Interviewer: What surface does the binder cover on this target, a GNAT-family acetyltransferase from Barrientosiimonas?

The target is: MSDVTPTPDAAVRTARVTDAPDMGVLQAQAWHHDYSGTLPQDVLAELSPDLFTATWQASLQDPPSTVHRALVATEADRVVGLAAIGPTDEPGVGELLVLTVDPSARRRGHGSRLLNAAVDTLRANDFREIRAWVPATDEQTRTFLQAAGVAPDGAFRDRELGSSPDLLREVRLVAGIVDE

The starting nanobody is: EVQLVESGGGLVQPGGSLRLSCAASGVTFSNGSMGWFRQAPGKGREFVATHPAYSAGGRTNYADSVKGRFTISRDNAGNSVYLQMNSLRAEDTAVYYCLFRIFSDLPNGDINDYWGQGTQVTVSS

Computed backbone of the complex, before any changes:
Amino acid sequence: MSDVTPTPDAAVRTARVTDAPDMGVLQAQAWHHDYSGTLPQDVLAELSPDLFTATWQASLQDPPSTVHRALVATEADRVVGLAAIGPTDEPGVGELLVLTVDPSARRRGHGSRLLNAAVDTLRANDFREIRAWVPATDEQTRTFLQAAGVAPDGAFRDRELGSSPDLLREVRLVAGIVDE
Amino acid sequence: EVQLVESGGGLVQPGGSLRLSCAASGVTFSNGSMGWFRQAPGKGREFVATHPAYSAGGRTNYADSVKGRFTISRDNAGNSVYLQMNSLRAEDTAVYYCLFRIFSDLPNGDINDYWGQGTQVTVSS
Repeated sequence: MSDVTPTPDAAVRTARVTDAPDMGVLQAQAWHHDYSGTLPQDVLAELSPDLFTATWQASLQDPPSTVHRALVATEADRVVGLAAIGPTDEPGVGELLVLTVDPSARRRGHGSRLLNAAVDTLRANDFREIRAWVPATDEQTRTFLQAAGVAPDGAFRDRELGSSPDLLREVRLVAGIVDE
Repeated sequence: EVQLVESGGGLVQPGGSLRLSCAASGVTFSNGSMGWFRQAPGKGREFVATHPAYSAGGRTNYADSVKGRFTISRDNAGNSVYLQMNSLRAEDTAVYYCLFRIFSDLPNGDINDYWGQGTQVTVSS
């Protein structure tokens, strides 16, 4: 057991609109931390706390569907992680849209609690499968998801971003979520 | 679907000026940033300038090589972006591409870049 001391006040809950500023700061910090080697600098320069705050405020006030859900992980009321889920165009298949933990709060179980809550929420809405798209170069996220049973299915997609000379490849990870 | 159409390219003498335009259609453009990139023959695609999404605030940004010579602007609806290019130099010769960059309306952090077909700018005496 490498996780010696779980945080005593750790929780996961549905995000509130009032969380949006904290979520925006968190996501900007994590993206700059995690993707500075993957995303072009012209893209990174636009990933600000204000951008993410505005996006969260809009989606939390007016969710795109009744099955979209945003979740936050907290330590003593501080937001230290976030996730979002939604449907796909394939019936019964949900998507983990984002899963991000504050770099300073990692390896304390927040990612697992967020993923478990995301799966539980999809299951409660009769989804049979969860999918996630992850940059091929993001070994940490791919390893985390695979250890949790969310494994590559062989699908990939390529994105052309900014000044990058190469396409950004993402791989799809999937898991069935109906049996227990 | 997002469609971007550039115009205003052409042949111009050193020291001259051109104004590029890019008209966008498809989705709500106030949620995305718009900008210009360029690619000279045999080189990679180079950032030139961006105008921020109206919903996110922020400031215009320029590559060092064009600061003080180029000015980006955007119409009130955010559907068109312009690049005023003054004091043109031979090294500005390139195909200029319009960019629309959207950070998903959903809070998943997806980044999508959409590109026009490009317009040729040639600076030659």

Designer: It covers helices bearing acidic Asp42 and Glu46 and hydrophobic Trp31, Leu51 and Trp56, plus nearby strands and the loop around Leu161. Numbering runs sequentially along each chain, without an antibody scheme. Every structure and outcome here is a computer prediction, untested by experiment.

Interviewer: Take the nanobody mutations p.Ala56Val in CDR2, with p.Arg101Asn and p.Ser104Gly in CDR3. What happens?

Designer: They are predicted to diminish binding sharply, and no reliable pose emerges. Originally Ala56 touches target Leu51, Ser104 grazes Thr55, and Arg101 forms salt bridges with Asp42 and Glu46. Neutral asparagine cannot replace those bridges, a plausible cause, though this design cannot separate the mutations.

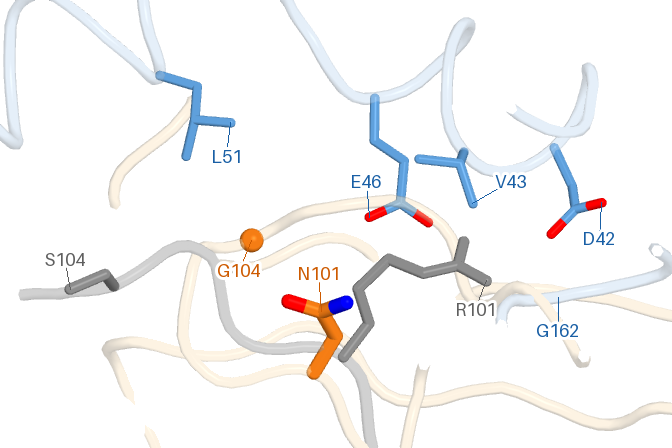
p.Arg101Asn and p.Ser104Gly on the earlier pose near target Asp42, Glu46 and Leu51, with old side chains gray, new ones orange and target residues blue. Throughout, dashed lines are the polar contacts of just the one model drawn; the description keeps to bonds found in a majority of the models.

Interviewer: What about p.Ala53Leu in CDR2, with p.Asn108Pro and p.Gly109Pro in CDR3?

Designer: This is a much poorer predicted binder than the start, with no dependable placement. Ala53 has no lasting contact, Asn108 rests on target Leu97, and Gly109 brushes Gln27, Trp31 and Phe52. Consecutive prolines restrict the backbone and may prevent CDR3 from fitting.

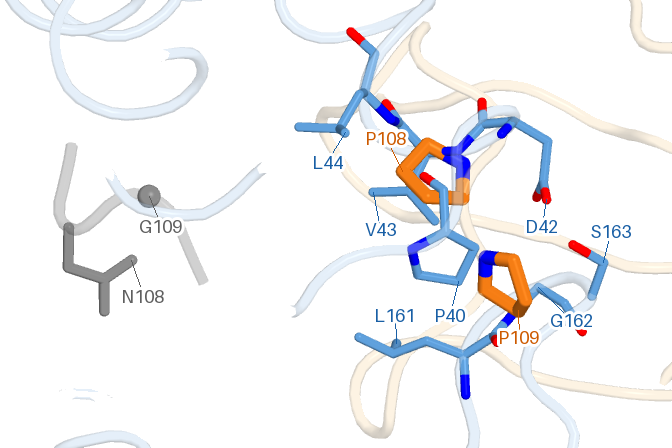
p.Asn108Pro and p.Gly109Pro on the earlier pose, with target Asp42, Val43 and Leu161.

Interviewer: And p.Pro107Gln, p.Asn108Tyr and p.Gly109Phe, all in CDR3?

Designer: Together they are predicted to boost binding, and this becomes the working design. Position 107 trades target Trp56 for Leu97. Tyr108 makes a backbone-to-backbone hydrogen bond with Leu97 and lies against Val98 and Pro135. Phe109 reaches target Tyr35, Leu39, Pro135 and Leu168, while its backbone bonds to Arg159. The rings probably cover hydrophobic surface that the smaller residues leave open, although binder Ile111 loses target Trp31.

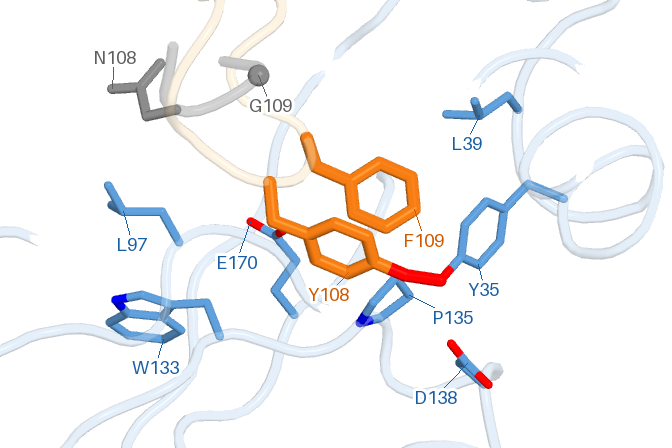
p.Asn108Tyr and p.Gly109Phe, with the old binder on the new pose, near target Tyr35, Leu97 and Pro135.

Interviewer: What does p.Ile102Asp do on its own in CDR3?

Designer: It is predicted to boost binding greatly, so the working design adopts it. Neither side chain holds a steady target contact, but the pose shifts. Binder Leu106 leaves target Trp56 and Ser59 for Trp31, Leu47 and Leu51, and binder Gln107 leaves Leu97. Aspartate may favor a different loop shape, but its own contacts don't explain the gain.

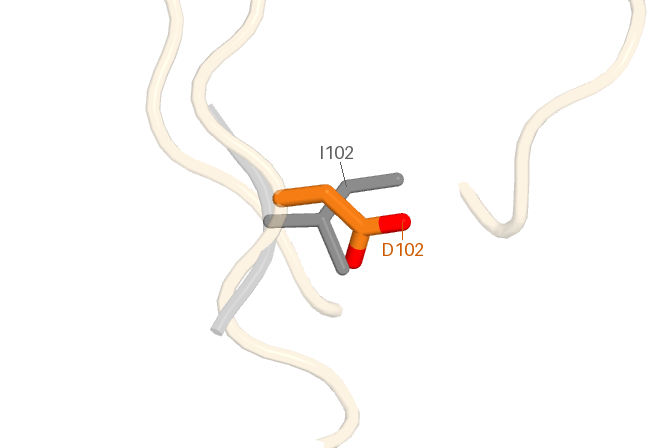
p.Ile102Asp, with no target residue close enough to draw.

Interviewer: And its neighbor, p.Phe103Ser?

Designer: That makes a far poorer predicted binder, without a trustworthy pose. In the working design, Phe103 lies against target Glu46 and Leu51. Small, polar serine cannot cover the same area, which suggests the ring helps seat CDR3.

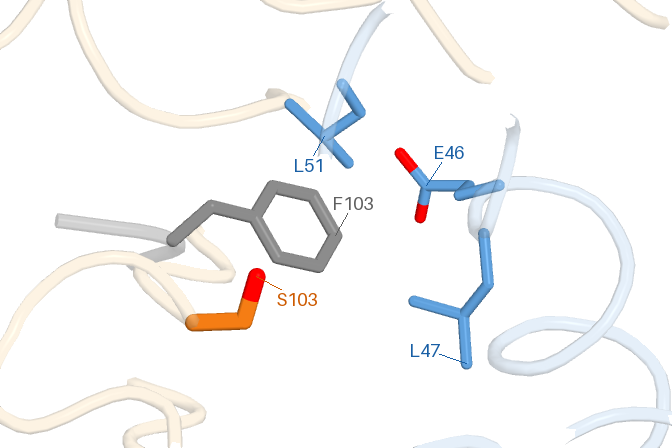
p.Phe103Ser on the earlier pose, beside target Glu46, Leu47 and Leu51.

Interviewer: How does p.Tyr108Pro fare?

Designer: It is predicted to diminish binding substantially. Tyr108 now sits against target Trp56, Ala84 and Leu97, whereas proline meets Trp31 and Val98. Binder Leu106 also loses target Trp31, Leu47 and Leu51. Binder Arg101 gains a hydrogen bond to the Asp42 backbone and Ile111 reaches target Leu47, but these apparently cannot offset losing the aromatic ring and disturbing the loop.

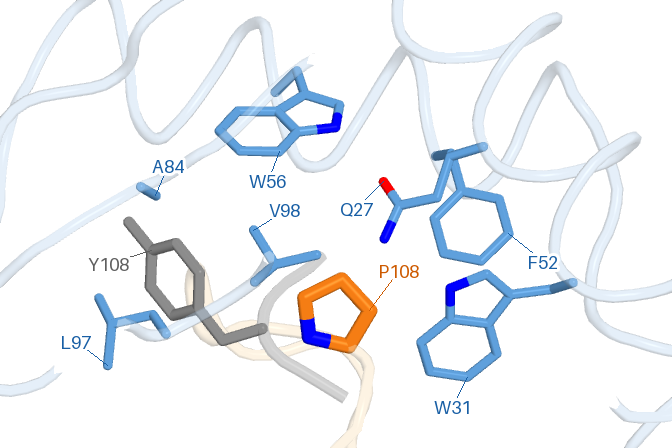
p.Tyr108Pro among target Trp31, Trp56, Ala84, Leu97 and Val98.

Interviewer: Suppose CDR3 takes p.Phe103Tyr, p.Leu106Ala and p.Phe109Tyr.

Designer: The result is a poorer predicted binder. Tyr103 keeps its packing and adds a hydrogen bond to target Glu46. Ala106 only skims the helices where leucine presses against Trp31, Leu47, Leu51 and Phe52. Tyr109 bonds to target Thr100 but leaves Tyr35, Leu39 and Pro135, among others, and framework Phe37 and Trp115 each lose a contact. Lost packing may outweigh the new hydrogen bonds.

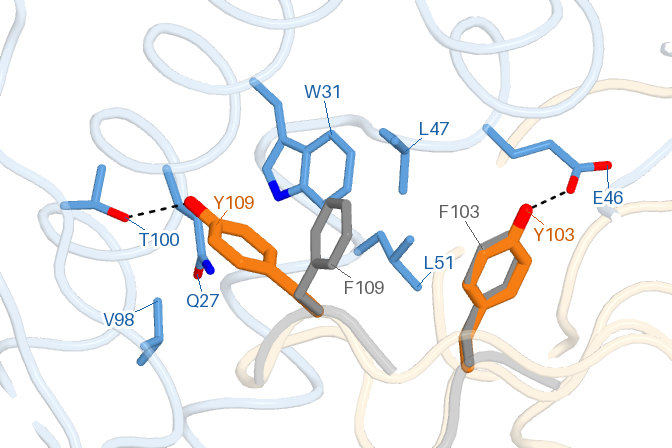
p.Phe109Tyr and p.Phe103Tyr near target Trp31, Glu46, Leu51 and Thr100.

Interviewer: What about p.Ala56Phe and p.Gly57Pro in CDR2?

Designer: The pair is predicted to boost binding and joins the working design. Phe56 keeps alanine's contact with target Leu51 and adds Ala54 and Thr55. Pro57 rests on Asp50 and Ala54, where glycine has no stable partner. Binder Arg101 gains the bond to the Asp42 backbone, while Leu106, Gln107 and Phe109 each give up a contact. Broader coverage of this helix probably helps, though neither mutation can take sole credit.

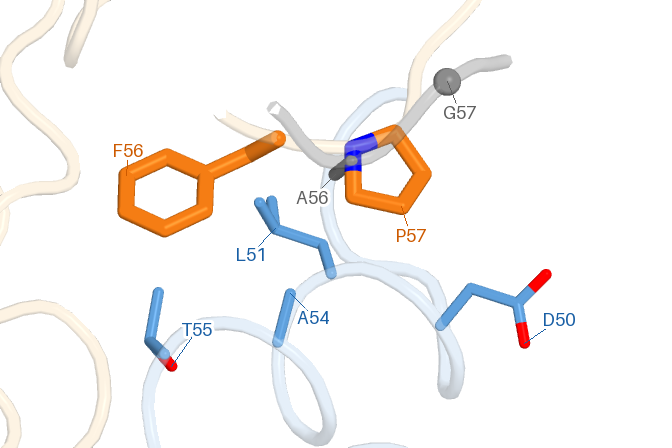
p.Ala56Phe and p.Gly57Pro against target Asp50, Leu51, Ala54 and Thr55.

Interviewer: Back in CDR3, what follows from p.Phe109Asn, p.Asn112Phe and p.Asp113Leu?

Designer: They give a much poorer predicted binder. Asn109 hydrogen-bonds to target Trp31 but lacks the ring's contacts with Tyr35 and Pro135. Asn112 grazes target Arg159, while Phe112 finds no regular partner. Leu113 lies along target Glu160 to Gly162 without aspartate's hydrogen bond to the Gly162 backbone. The pose shifts, breaking the salt bridge from framework Arg45 to target Glu160 and Arg101's bond to the Asp42 backbone. Any of these losses could matter.

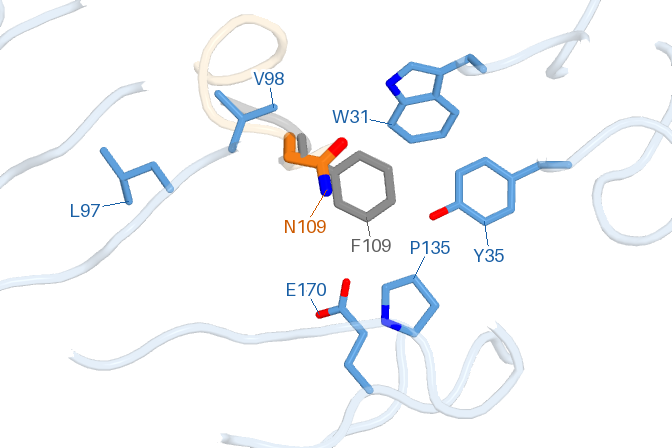
p.Phe109Asn near target Trp31, Tyr35 and Pro135.

Interviewer: How about p.Pro57Gly, p.Leu106Phe and p.Gln107Pro?

Designer: These are predicted to diminish binding. Gly57 gives up target Asp50 and Ala54. Pro107 keeps the packing on Thr55 and Trp56 but lacks glutamine's hydrogen bond to Ser59. Phe106 retains leucine's partners and adds target Trp31 and Thr55, so its extra reach apparently fails to compensate for the two reversions.

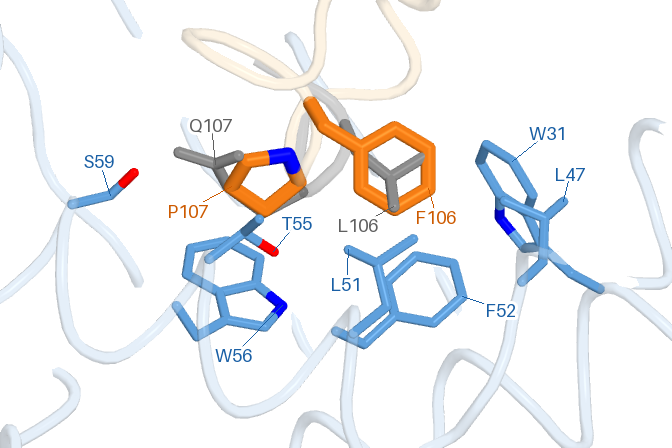
p.Leu106Phe and p.Gln107Pro near target Trp31, Leu51, Thr55, Trp56 and Ser59.

Interviewer: And p.Pro57Ile with p.Ile111Lys?

Designer: That design is a far poorer predicted binder, and its placement is uncertain. Besides removing proline from the target helix, it replaces Ile111, which contacts target Trp31 and Leu161 and bonds through its backbone to Arg159. A positive charge probably suits that hydrophobic spot badly, especially near an arginine, but either mutation could contribute.

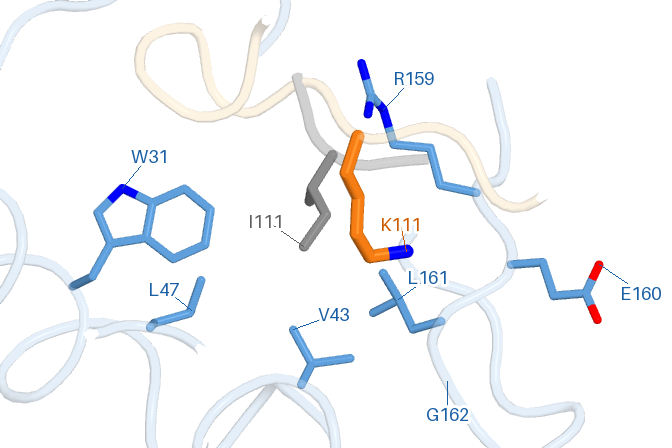
p.Ile111Lys near target Trp31, Arg159 and Leu161.

Interviewer: What does p.Asp113Trp do alone?

Designer: It is predicted to diminish binding markedly. Tryptophan keeps target Leu161 and adds Val43, but forfeits the hydrogen bond to Gly162. Binder Phe37 also loses Gly162, Arg45 its salt bridge, and Arg101 its bond to the Asp42 backbone. A bulky residue without aspartate's polar tip seems to unsettle this whole edge.

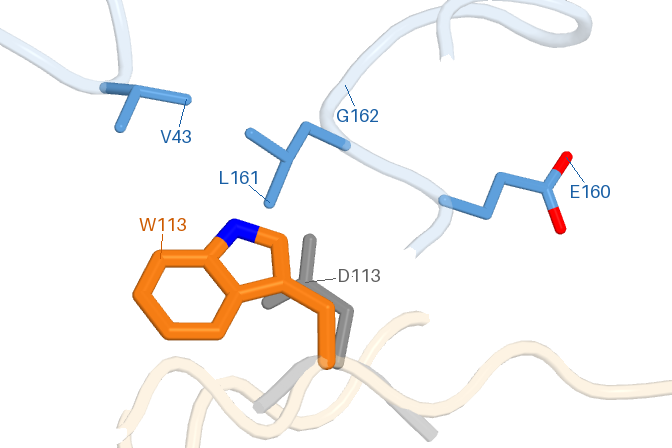
p.Asp113Trp beside target Val43, Glu160, Leu161 and Gly162.

Interviewer: And p.Arg101Asn by itself?

Designer: It yields a much poorer predicted binder, with no credible pose. Arginine pairs with target Asp42 and Glu46, bonds to the Asp42 backbone and touches Val43. Asparagine is shorter and uncharged, so this isolated mutation supports the idea that a long, positive side chain anchors the nanobody here.

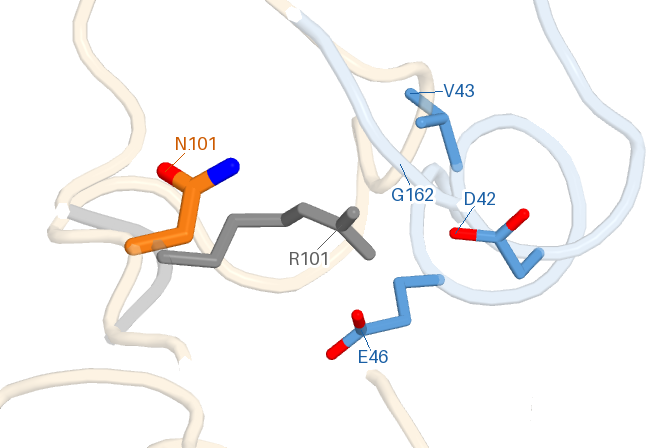
p.Arg101Asn on the earlier pose, near target Asp42, Val43 and Glu46.

Interviewer: What happens with p.Pro57Gln and p.Asp113Tyr?

Designer: They are predicted to diminish binding heavily. Gln57 keeps target Asp50 but loses Ala54. Tyr113 lies along the target loop, bonding to the backbone of Leu161 instead of Gly162. Binder Leu106, Gln107 and Phe109 regain contacts, yet the Arg45 salt bridge and Arg101's bond to the Asp42 backbone disappear. Those losses also accompany leucine and tryptophan at 113, pointing to that position as a likely cause.

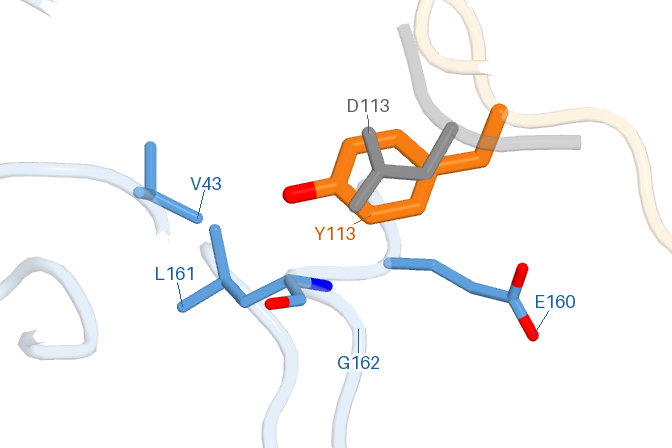
p.Asp113Tyr beside target Glu160, Leu161 and Gly162.

Interviewer: And p.Arg101Leu with p.Tyr108Ser?

Designer: This is a far poorer predicted binder, lacking a convincing pose. Leucine cannot form salt bridges with target Asp42 and Glu46, and serine is probably too small to span Trp56, His68, Ala84 and Leu97 as tyrosine does. Both positions also suffer when mutated singly to other residues, so both may contribute.

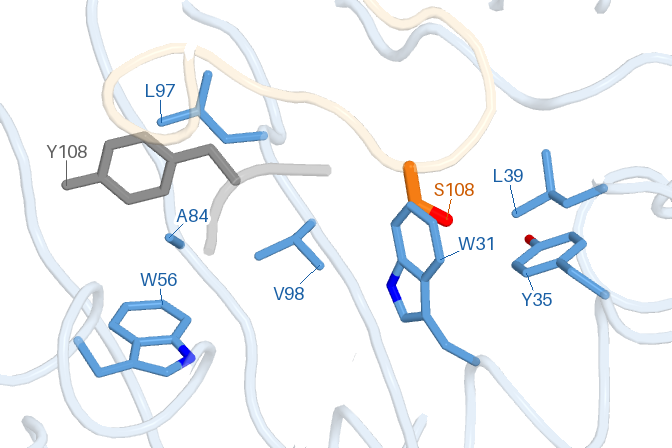
p.Tyr108Ser on the earlier pose, near target Trp56, Ala84 and Leu97.

Interviewer: Which design comes out best overall?

Designer: The one carrying p.Ala56Phe, p.Gly57Pro, p.Ile102Asp, p.Pro107Gln, p.Asn108Tyr and p.Gly109Phe. It is a far better predicted binder than the start, with a confidently modelled interface.

Its sequence is: EVQLVESGGGLVQPGGSLRLSCAASGVTFSNGSMGWFRQAPGKGREFVATHPAYSFPGRTNYADSVKGRFTISRDNAGNSVYLQMNSLRAEDTAVYYCLFRDFSDLQYFDINDYWGQGTQVTVSS

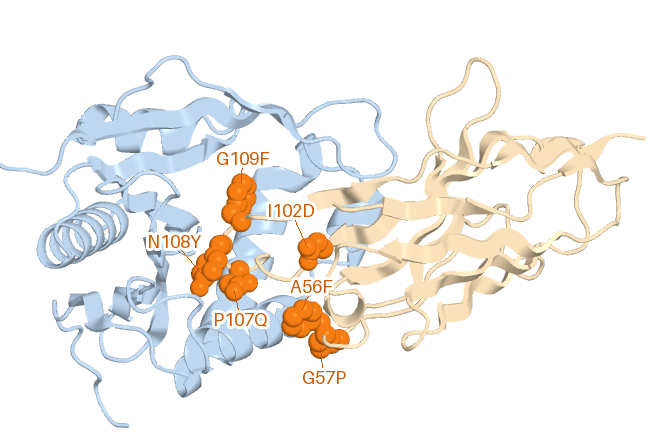
The whole final complex, with the target pale blue, the binder pale orange and side chains that differ from the start as orange spheres.

Interviewer: So what does this target want from a binder?

Designer: The predictions favor polar anchors flanking hydrophobic packing. On the binder, that means positive Arg101 facing target Asp42 and Glu46, and small, polar Asp113 at the Gly162 backbone, with salt bridges from Arg45 to target Glu160 and Asp110 to target Arg159.

For packing, they favor aromatic Phe103 against target Leu51, Tyr108 against Trp56 and Leu97, and Phe109 against Trp31, Tyr35 and Pro135. Hydrophobic Leu106 and Ile111, hydrogen-bonding Gln107, and the CDR2 pair Phe56 and Pro57 complete the fit, though their evidence comes from combined mutations. Asp102 is strongly favored despite having no steady contact.

They disfavor removing the charge at 101, shrinking the rings at 103 or 108, placing proline at 108, and adding bulk at 113. Less certainly, they argue against a small polar residue at 109 or lysine at 111.